# Mutating a nanobody against a DUF4097 domain-containing protein

The target is a DUF4097 domain-containing protein. The site considered here runs across a series of beta strands and a few adjoining loops, on a surface rich in aspartate, glutamate and serine.

Target sequence: MADVKQVGALLLVTGIGLGIWTWGDKQSDDTHEVSERISTLRLDSPDSDVTVQVGDGSETTVQEKRKYWLLKRDTGFSVDGDTLKLDGDCGWHCRADYVVTVPRGTKVTGDNGSGDLSISGTGAIDLKSRSGEVEVSDVAGDVKLDLTSGDVQVDRLTGRLEVQSTSGDIEASGLKGGPVTVRTTSGDLNVDLAEPNDVTADVTSGDVEVSAPSGAYRIETETRSGEVDNELGDTSTADHTIRATTVSGDVELTARGS

Starting nanobody (VHH): EVQLVESGGGLVQPGGSLRLSCAASGFFFGAKFMSWVRQAPGKGLEWIGRIVPEGSTNYNPSLESLVTISRDNSKNTLYLQMNSLRAEDTATYYCARRVFVVGYGVRGATYWGQGTTVTVSS

This is the structural model for those sequences.
Amino acid sequence: MADVKQVGALLLVTGIGLGIWTWGDKQSDDTHEVSERISTLRLDSPDSDVTVQVGDGSETTVQEKRKYWLLKRDTGFSVDGDTLKLDGDCGWHCRADYVVTVPRGTKVTGDNGSGDLSISGTGAIDLKSRSGEVEVSDVAGDVKLDLTSGDVQVDRLTGRLEVQSTSGDIEASGLKGGPVTVRTTSGDLNVDLAEPNDVTADVTSGDVEVSAPSGAYRIETETRSGEVDNELGDTSTADHTIRATTVSGDVELTARGS
Amino acid sequence: EVQLVESGGGLVQPGGSLRLSCAASGFFFGAKFMSWVRQAPGKGLEWIGRIVPEGSTNYNPSLESLVTISRDNSKNTLYLQMNSLRAEDTATYYCARRVFVVGYGVRGATYWGQGTTVTVSS
């Protein structure tokens, strides 16, 4: 026994919904001041473009750029203690992107599904992303990035760097204050140290380049199907080890300041 | 859609100076790394440098003494100041975003402008 009311209701809802959707497309660009003092920004899978920057004082603001159908409903962020959470859930048929200004030293954690991440001037970062580009600059603290796909650029980091991806290029420069580990399965790796330190740069398919200040390093390099060009030498008693490997691609180690 | 429009190119005498501009639209310019890239006639792409959102710069060492990159985030504009220009600086200059650099060469970029041509000649 088919429910005639159910079939009719589905058709009416579908027809009304389509008409309403085409008439109601809207945008807003709102800035919210957060009264709580924030020490951690947590991304809770917002599937958004997220920009994080630091301000001069202890204030936190969230600029939320929404695209929505019909009526603006909710904000896609909340505060729990000293943690600002972005989940990007701004209501039915609503999509949001964010610019967040936080105090210096604020940690950034969590995950984003898809969307670009730009983070500048913060403290420690521990993020996962399914897809999209990640740009990180001027960070004092450890950085850990775990991506499935997308390119990563890091510029000016004081602290440990750990980047792992399945697909995409990884470029990191201005690195000091901690060891560097970068890995992808497919893509090129470029690591440029500002001071001597340990490096592990491994890819399966792609080229690996490591640039470091002139000095003594223990070197571990390997490629199965490509060439190795090492300007750093190999000093077995050195304090720091640079490991750079690929399976299919070239390995290049370059001395800076020689 | 991302748009990058360079301007300010032209003919300049050796030893002269020139300032290029790049007007950006279609994205949040103030949050993005931006780069200048050039291509001399018959040559490959050469990375000039990069500027991050807070204004820190990173330059190709061979060009560092000749160029200065700056940005005005309130005007969505990227600048390249070039001084003491030489004949070998004749090139098309591009504003670019998401530029991947290896060994100071450009491996790729996702967004490019159309370029502006600088000719250094007597």

All structures and binding outcomes here were predicted computationally, and none was measured in an experiment. Residues are numbered sequentially along each chain, not by an antibody scheme. Each variant was made from and compared with the template, the best design up to that point.

## Phe33Arg

In the nanobody's CDR1 loop, Phe33 lay against the target's Glu135, Val136, Ser137, Gln153 and Asp155, and its backbone hydrogen-bonded to Glu135. With arginine here, the variant was predicted to bind far worse. No reliable pose emerged, so contacts could not explain the loss, though a positive charge near acidic residues was apparently no substitute for the ring.

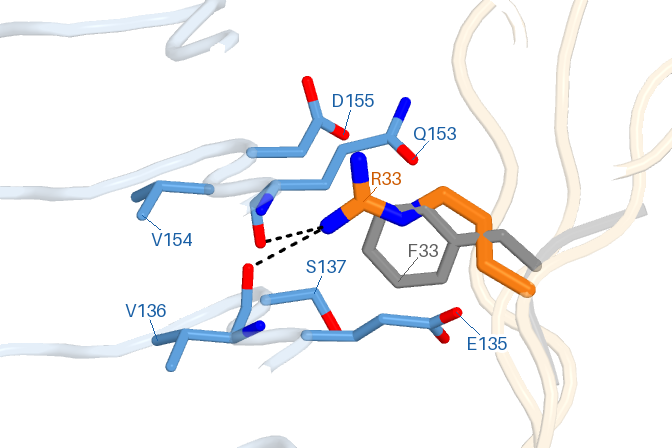
Phe33Arg, with the old side chain in gray, the new one in orange and target residues, including Glu135, Gln153 and Asp155, in blue. In every panel, a dashed line is a polar contact in that particular model; the text goes by what most predictions agree on, which may be fewer bonds.

## Phe33Leu

Leucine offered a smaller, nonaromatic hydrophobe to the patch that Phe33 covered. Predicted affinity fell sharply. The nanobody adopted a different pose, in which Leu33 kept only the backbone hydrogen bond to the target's Glu135. Hydrophobicity alone seemed insufficient, perhaps because a flat ring spans neighboring strands better than a branched chain.

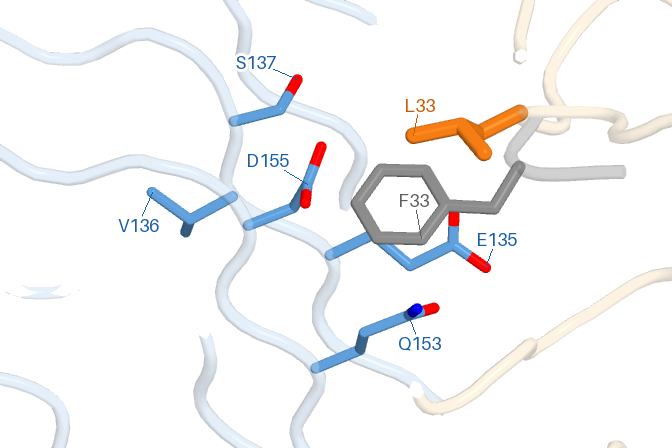
Phe33Leu beside the target's Glu135, Val136, Ser137, Gln153 and Asp155.

## Ser56Lys

Ser56 in CDR2, which rested against the target's Arg156, became lysine. This was predicted to weaken binding. The nanobody docked differently, with Lys56 forming a salt bridge to the target's Asp56 while sitting near the target's Arg104. Repulsion from Arg156 may have disfavored the original arrangement.

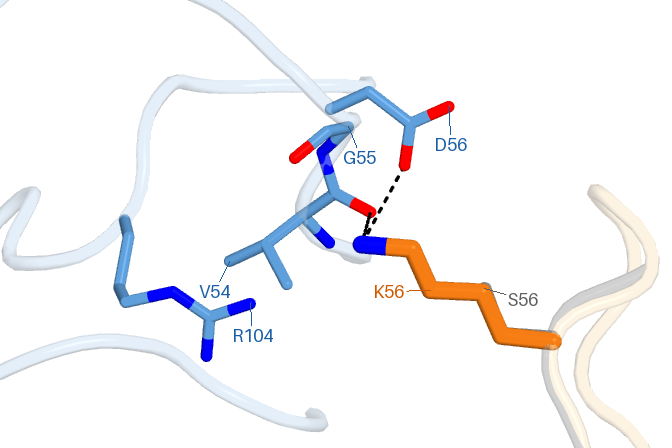
Ser56Lys near the target's Asp56 and Arg104, with the old binder overlaid on the new pose.

## Glu54Ser

Glu54, also in CDR2, hydrogen-bonded to the target's Ser120 and lay close to its Asp138. A serine at this position was predicted to boost binding, and the variant became the template.

Ser54 hydrogen-bonded to Asp138, while the nanobody's Asn58 gained a hydrogen bond to the target's Asp155. The likely benefit was replacing repulsion between negative charges with a compatible pairing of hydroxyl and carboxylate.

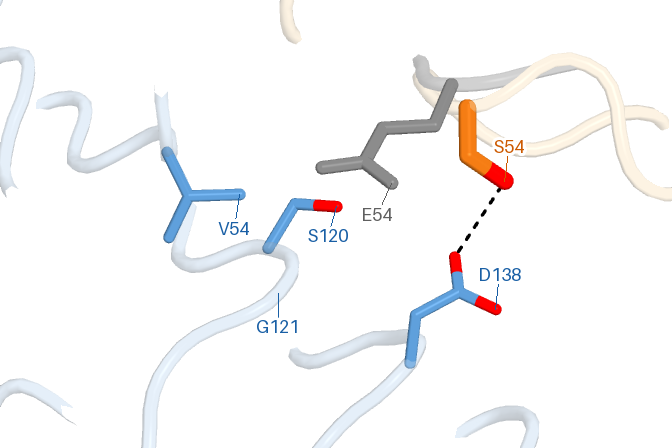
Glu54Ser with the target's Ser120 and Asp138.

## Phe33Asn

On the new template, the nanobody's Phe33 lay over the target's Glu135, Ser137, Gln153 and Asp155. When it became asparagine, predicted binding was greatly reduced. Asn33 hydrogen-bonded to Glu135 in a different pose, suggesting that a small polar group could not make up for the ring's broad contact.

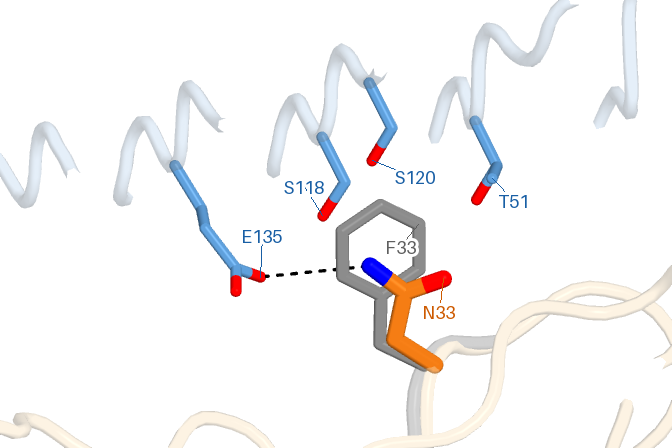
Phe33Asn near the target's Ser118, Ser120 and Glu135, with the old binder overlaid on the new pose.

## Gly108Lys

Gly108 in CDR3 had no consistent contact with the target. Predicted affinity rose when it became lysine, and the mutation was carried forward.

Lys108 formed salt bridges with the target's Asp151 and Asp169, although the nanobody's Arg50 lost its hydrogen bond to the target's Ser173. The long, positive side chain probably helped by reaching acidic groups that glycine could not.

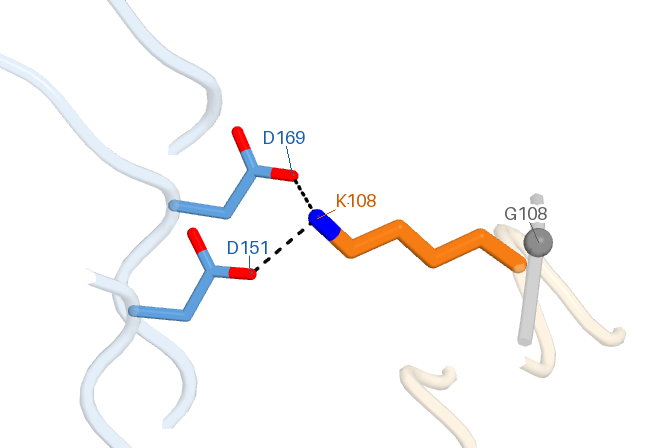
Gly108Lys with the target's Asp151 and Asp169.

## Val52Tyr/Val101Arg

Val52 in CDR2 touched the target's Ser137 and Asp155, while the backbone of Val101 in CDR3 hydrogen-bonded to the target's Glu171 and Asn190. Changing the valines to tyrosine and arginine, respectively, was predicted to diminish binding.

Tyr52 hydrogen-bonded to Asp155 and leaned against the target's Arg156. Arg101 added a salt bridge to Glu171 but lacked the backbone bond to Asn190. Meanwhile, the nanobody's Phe33 lost contact with the target's Gln153 and Asp155. The new interactions may have cost more than they supplied, but neither mutation could be blamed alone.

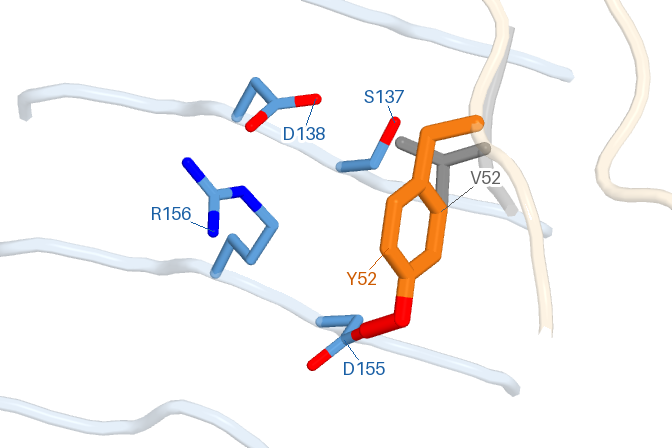
Val52Tyr among the target's Ser137, Asp138, Asp155 and Arg156.

## Phe33Trp

The nanobody's Phe33, spanning the target strands that carry Glu135 and Gln153, was enlarged to tryptophan. The variant was predicted to bind worse. Trp33 preserved much of the packing and the backbone bond to Glu135, but the nanobody's Arg50 and Val52 lost their contacts with the target's Asp155. An aromatic ring seemed to suit the patch, while the extra bulk may have displaced its neighbors.

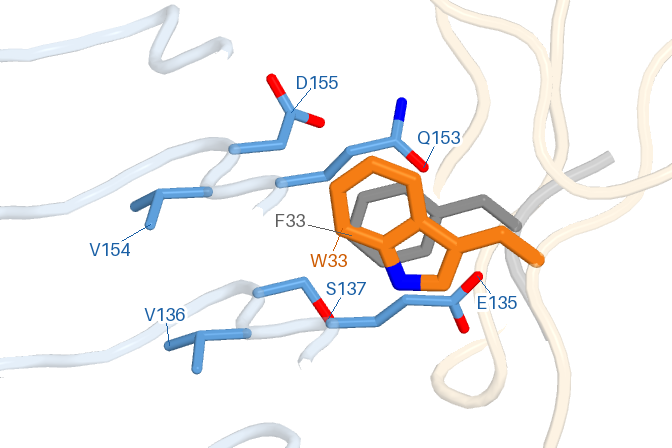
Phe33Trp with the target's Glu135, Ser137, Gln153, Val154 and Asp155.

## Phe33Thr

Short, branched threonine next replaced the same phenylalanine over the target's Glu135, Ser137 and Gln153. This was predicted to weaken binding severely. Thr33 only grazed the target's Ser118 and Glu135, the pose shifted, and the nanobody's Phe28 left the target's Thr51 and Val99. The Phe33 ring probably helped hold the rest of CDR1 in place.

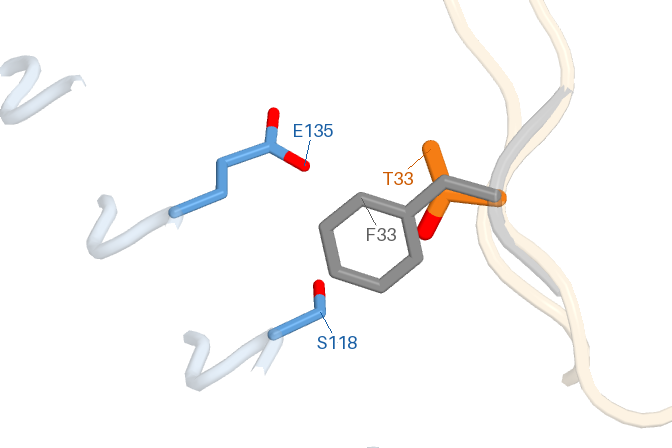
Phe33Thr near the target's Ser118 and Glu135, with the old binder overlaid on the new pose.

## Phe28Ser/Lys32Arg

In CDR1, serine replaced Phe28, which sat against the target's Thr51 and Val99, and arginine replaced Lys32, which brushed the target's Asp116, Ser118 and Glu135. Predicted binding was essentially unchanged, so the template stayed.

Ser28 made no lasting contact, while Arg32 formed a salt bridge with Glu135. A gain may have offset a loss, or neither position may have mattered much.

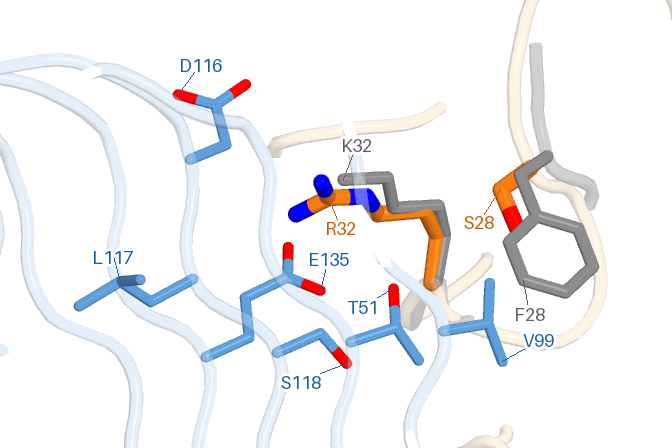
Phe28Ser/Lys32Arg with the target's Thr51, Val99, Asp116, Ser118 and Glu135.

## Val102Met/Gly103Arg

In CDR3, Val102 made only glancing contact with the target's Asn190 and Glu209, and the Gly103 backbone hydrogen-bonded to Glu209. With methionine and arginine in their places, the variant was predicted to bind better and became the template.

Met102 lay across the target's Asp188, Asn190, Asp207 and Glu209. Arg103 kept the backbone bond and added packing and a salt bridge with the target's Glu252. The nanobody's Arg107 also gained a salt bridge to Asp207. Fuller coverage of this acidic surface plausibly explained the pair's effect.

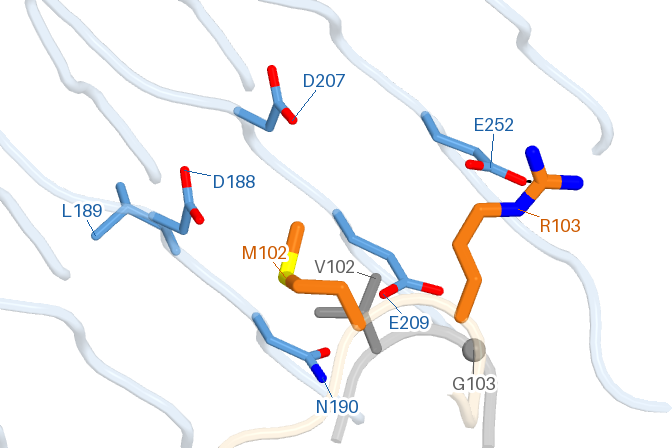
Val102Met/Gly103Arg with the target's Asp188, Asn190, Asp207, Glu209 and Glu252.

## Arg50Tyr

Arg50 in CDR2 formed salt bridges with the target's Asp155 and Glu171 and hydrogen-bonded to its Ser173. Tyrosine left predicted affinity about level and was not adopted. Tyr50 pressed against Asp155 and hydrogen-bonded to it, which may have compensated for the missing charge.

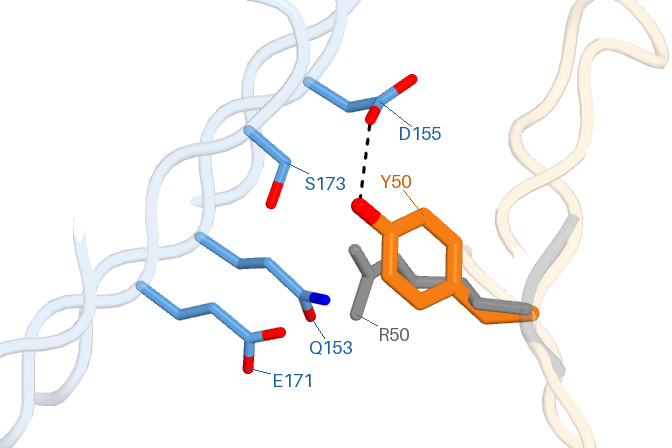
Arg50Tyr beside the target's Gln153, Asp155, Glu171 and Ser173.

## Arg103Asn

The nanobody's Arg103, which paired with the target's Glu252 and bonded through its backbone to the target's Glu209, became asparagine. The variant was predicted to bind about as well, and the template kept arginine.

Asn103 retained only the backbone bond. The salt bridge therefore seemed dispensable, hinting that Met102 supplied much of the earlier pair's benefit.

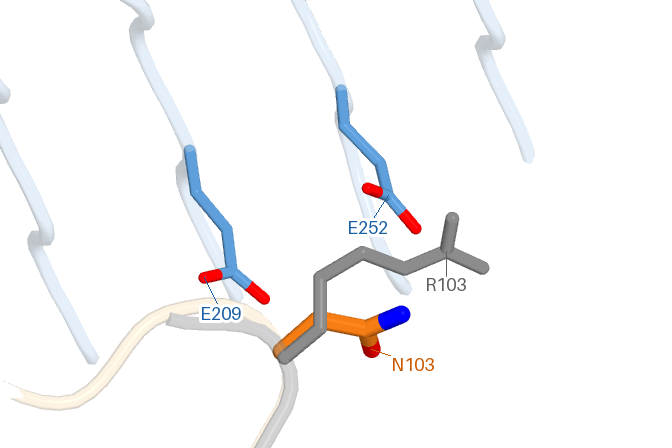
Arg103Asn with the target's Glu209 and Glu252.

## Arg107Thr

Arg107 in CDR3 formed salt bridges with the target's Asp188 and Asp207. Mutating it to threonine made little difference to predicted binding, and the template was retained. Thr107 had no persistent target contact, so no new interaction explained the tolerance. Surface salt bridges can contribute little when water competes for the charges, which may have applied here.

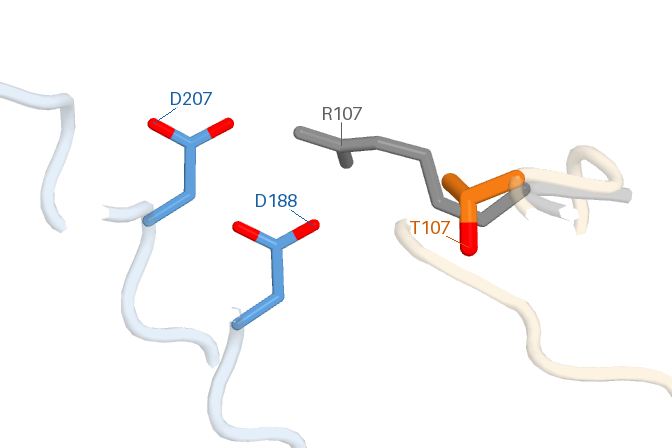
Arg107Thr with the target's Asp188 and Asp207.

## Ser56Ile/Val101Ile

The nanobody's Ser56 touched and hydrogen-bonded to the target's Arg156, while its Val101 made backbone bonds to the target's Glu171 and Asn190. With isoleucine at both positions, predicted affinity fell steeply.

The pose shifted: Ile56 only skimmed the target's Asp138 and Arg156, the Ile101 backbone bonded to the target's Gln153 instead, and the nanobody's Phe33 lost its backbone bond to the target's Glu135. Added bulk or the missing hydroxyl may have upset the fit, but the mutations' effects could not be separated.

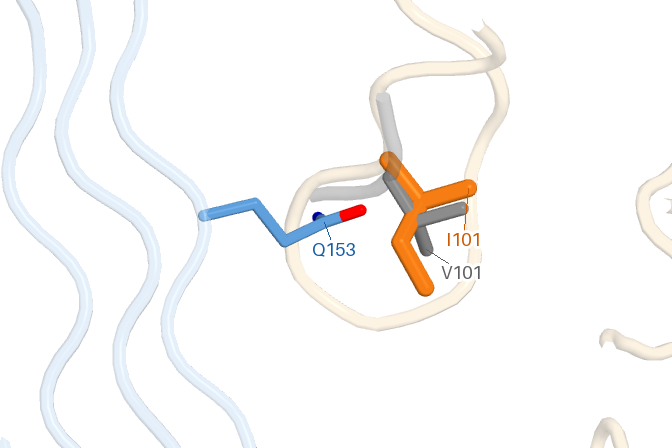
Val101Ile near the target's Gln153, with the old binder overlaid on the new pose.

## Glu54Ser/Val102Met/Gly103Arg/Gly108Lys

The best design overall carried these four mutations. It was predicted to bind far better than the starting nanobody, with a confidently modelled interface.

Final sequence: EVQLVESGGGLVQPGGSLRLSCAASGFFFGAKFMSWVRQAPGKGLEWIGRIVPSGSTNYNPSLESLVTISRDNSKNTLYLQMNSLRAEDTATYYCARRVFVMRYGVRKATYWGQGTTVTVSS

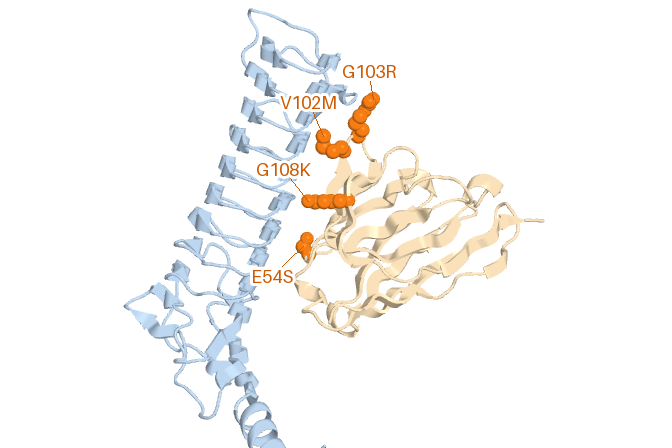
The whole final complex, with the target in pale blue, the nanobody in pale orange and side chains that differ from the start as orange spheres.

## What this target wants from a binder

The predictions favored phenylalanine at nanobody position 33, lying across the target strands around Glu135 and Gln153. Tryptophan fared worse there, and arginine, leucine, asparagine and threonine far worse. In CDR2 they favored small hydroxyl side chains, with Ser54 beside the target's Asp138 and Ser56 beside its Arg156.

In CDR3, the preferred design had Lys108 reaching the target's Asp151 and Asp169, a long, flexible Met102 accompanied by Arg103, and backbone hydrogen bonds from positions 99, 101 and 103. Positive charge seemed to help only in particular places, since the arginines at 50, 103 and 107 could each be replaced with little predicted effect.

The predictions argued against an acidic residue at nanobody position 54, lysine at 56, and the paired enlargements tried at 52 and 101 or at 56 and 101. Even on this acidic surface, a new salt bridge did not appear to repay disturbing the fit around the nanobody's Phe33.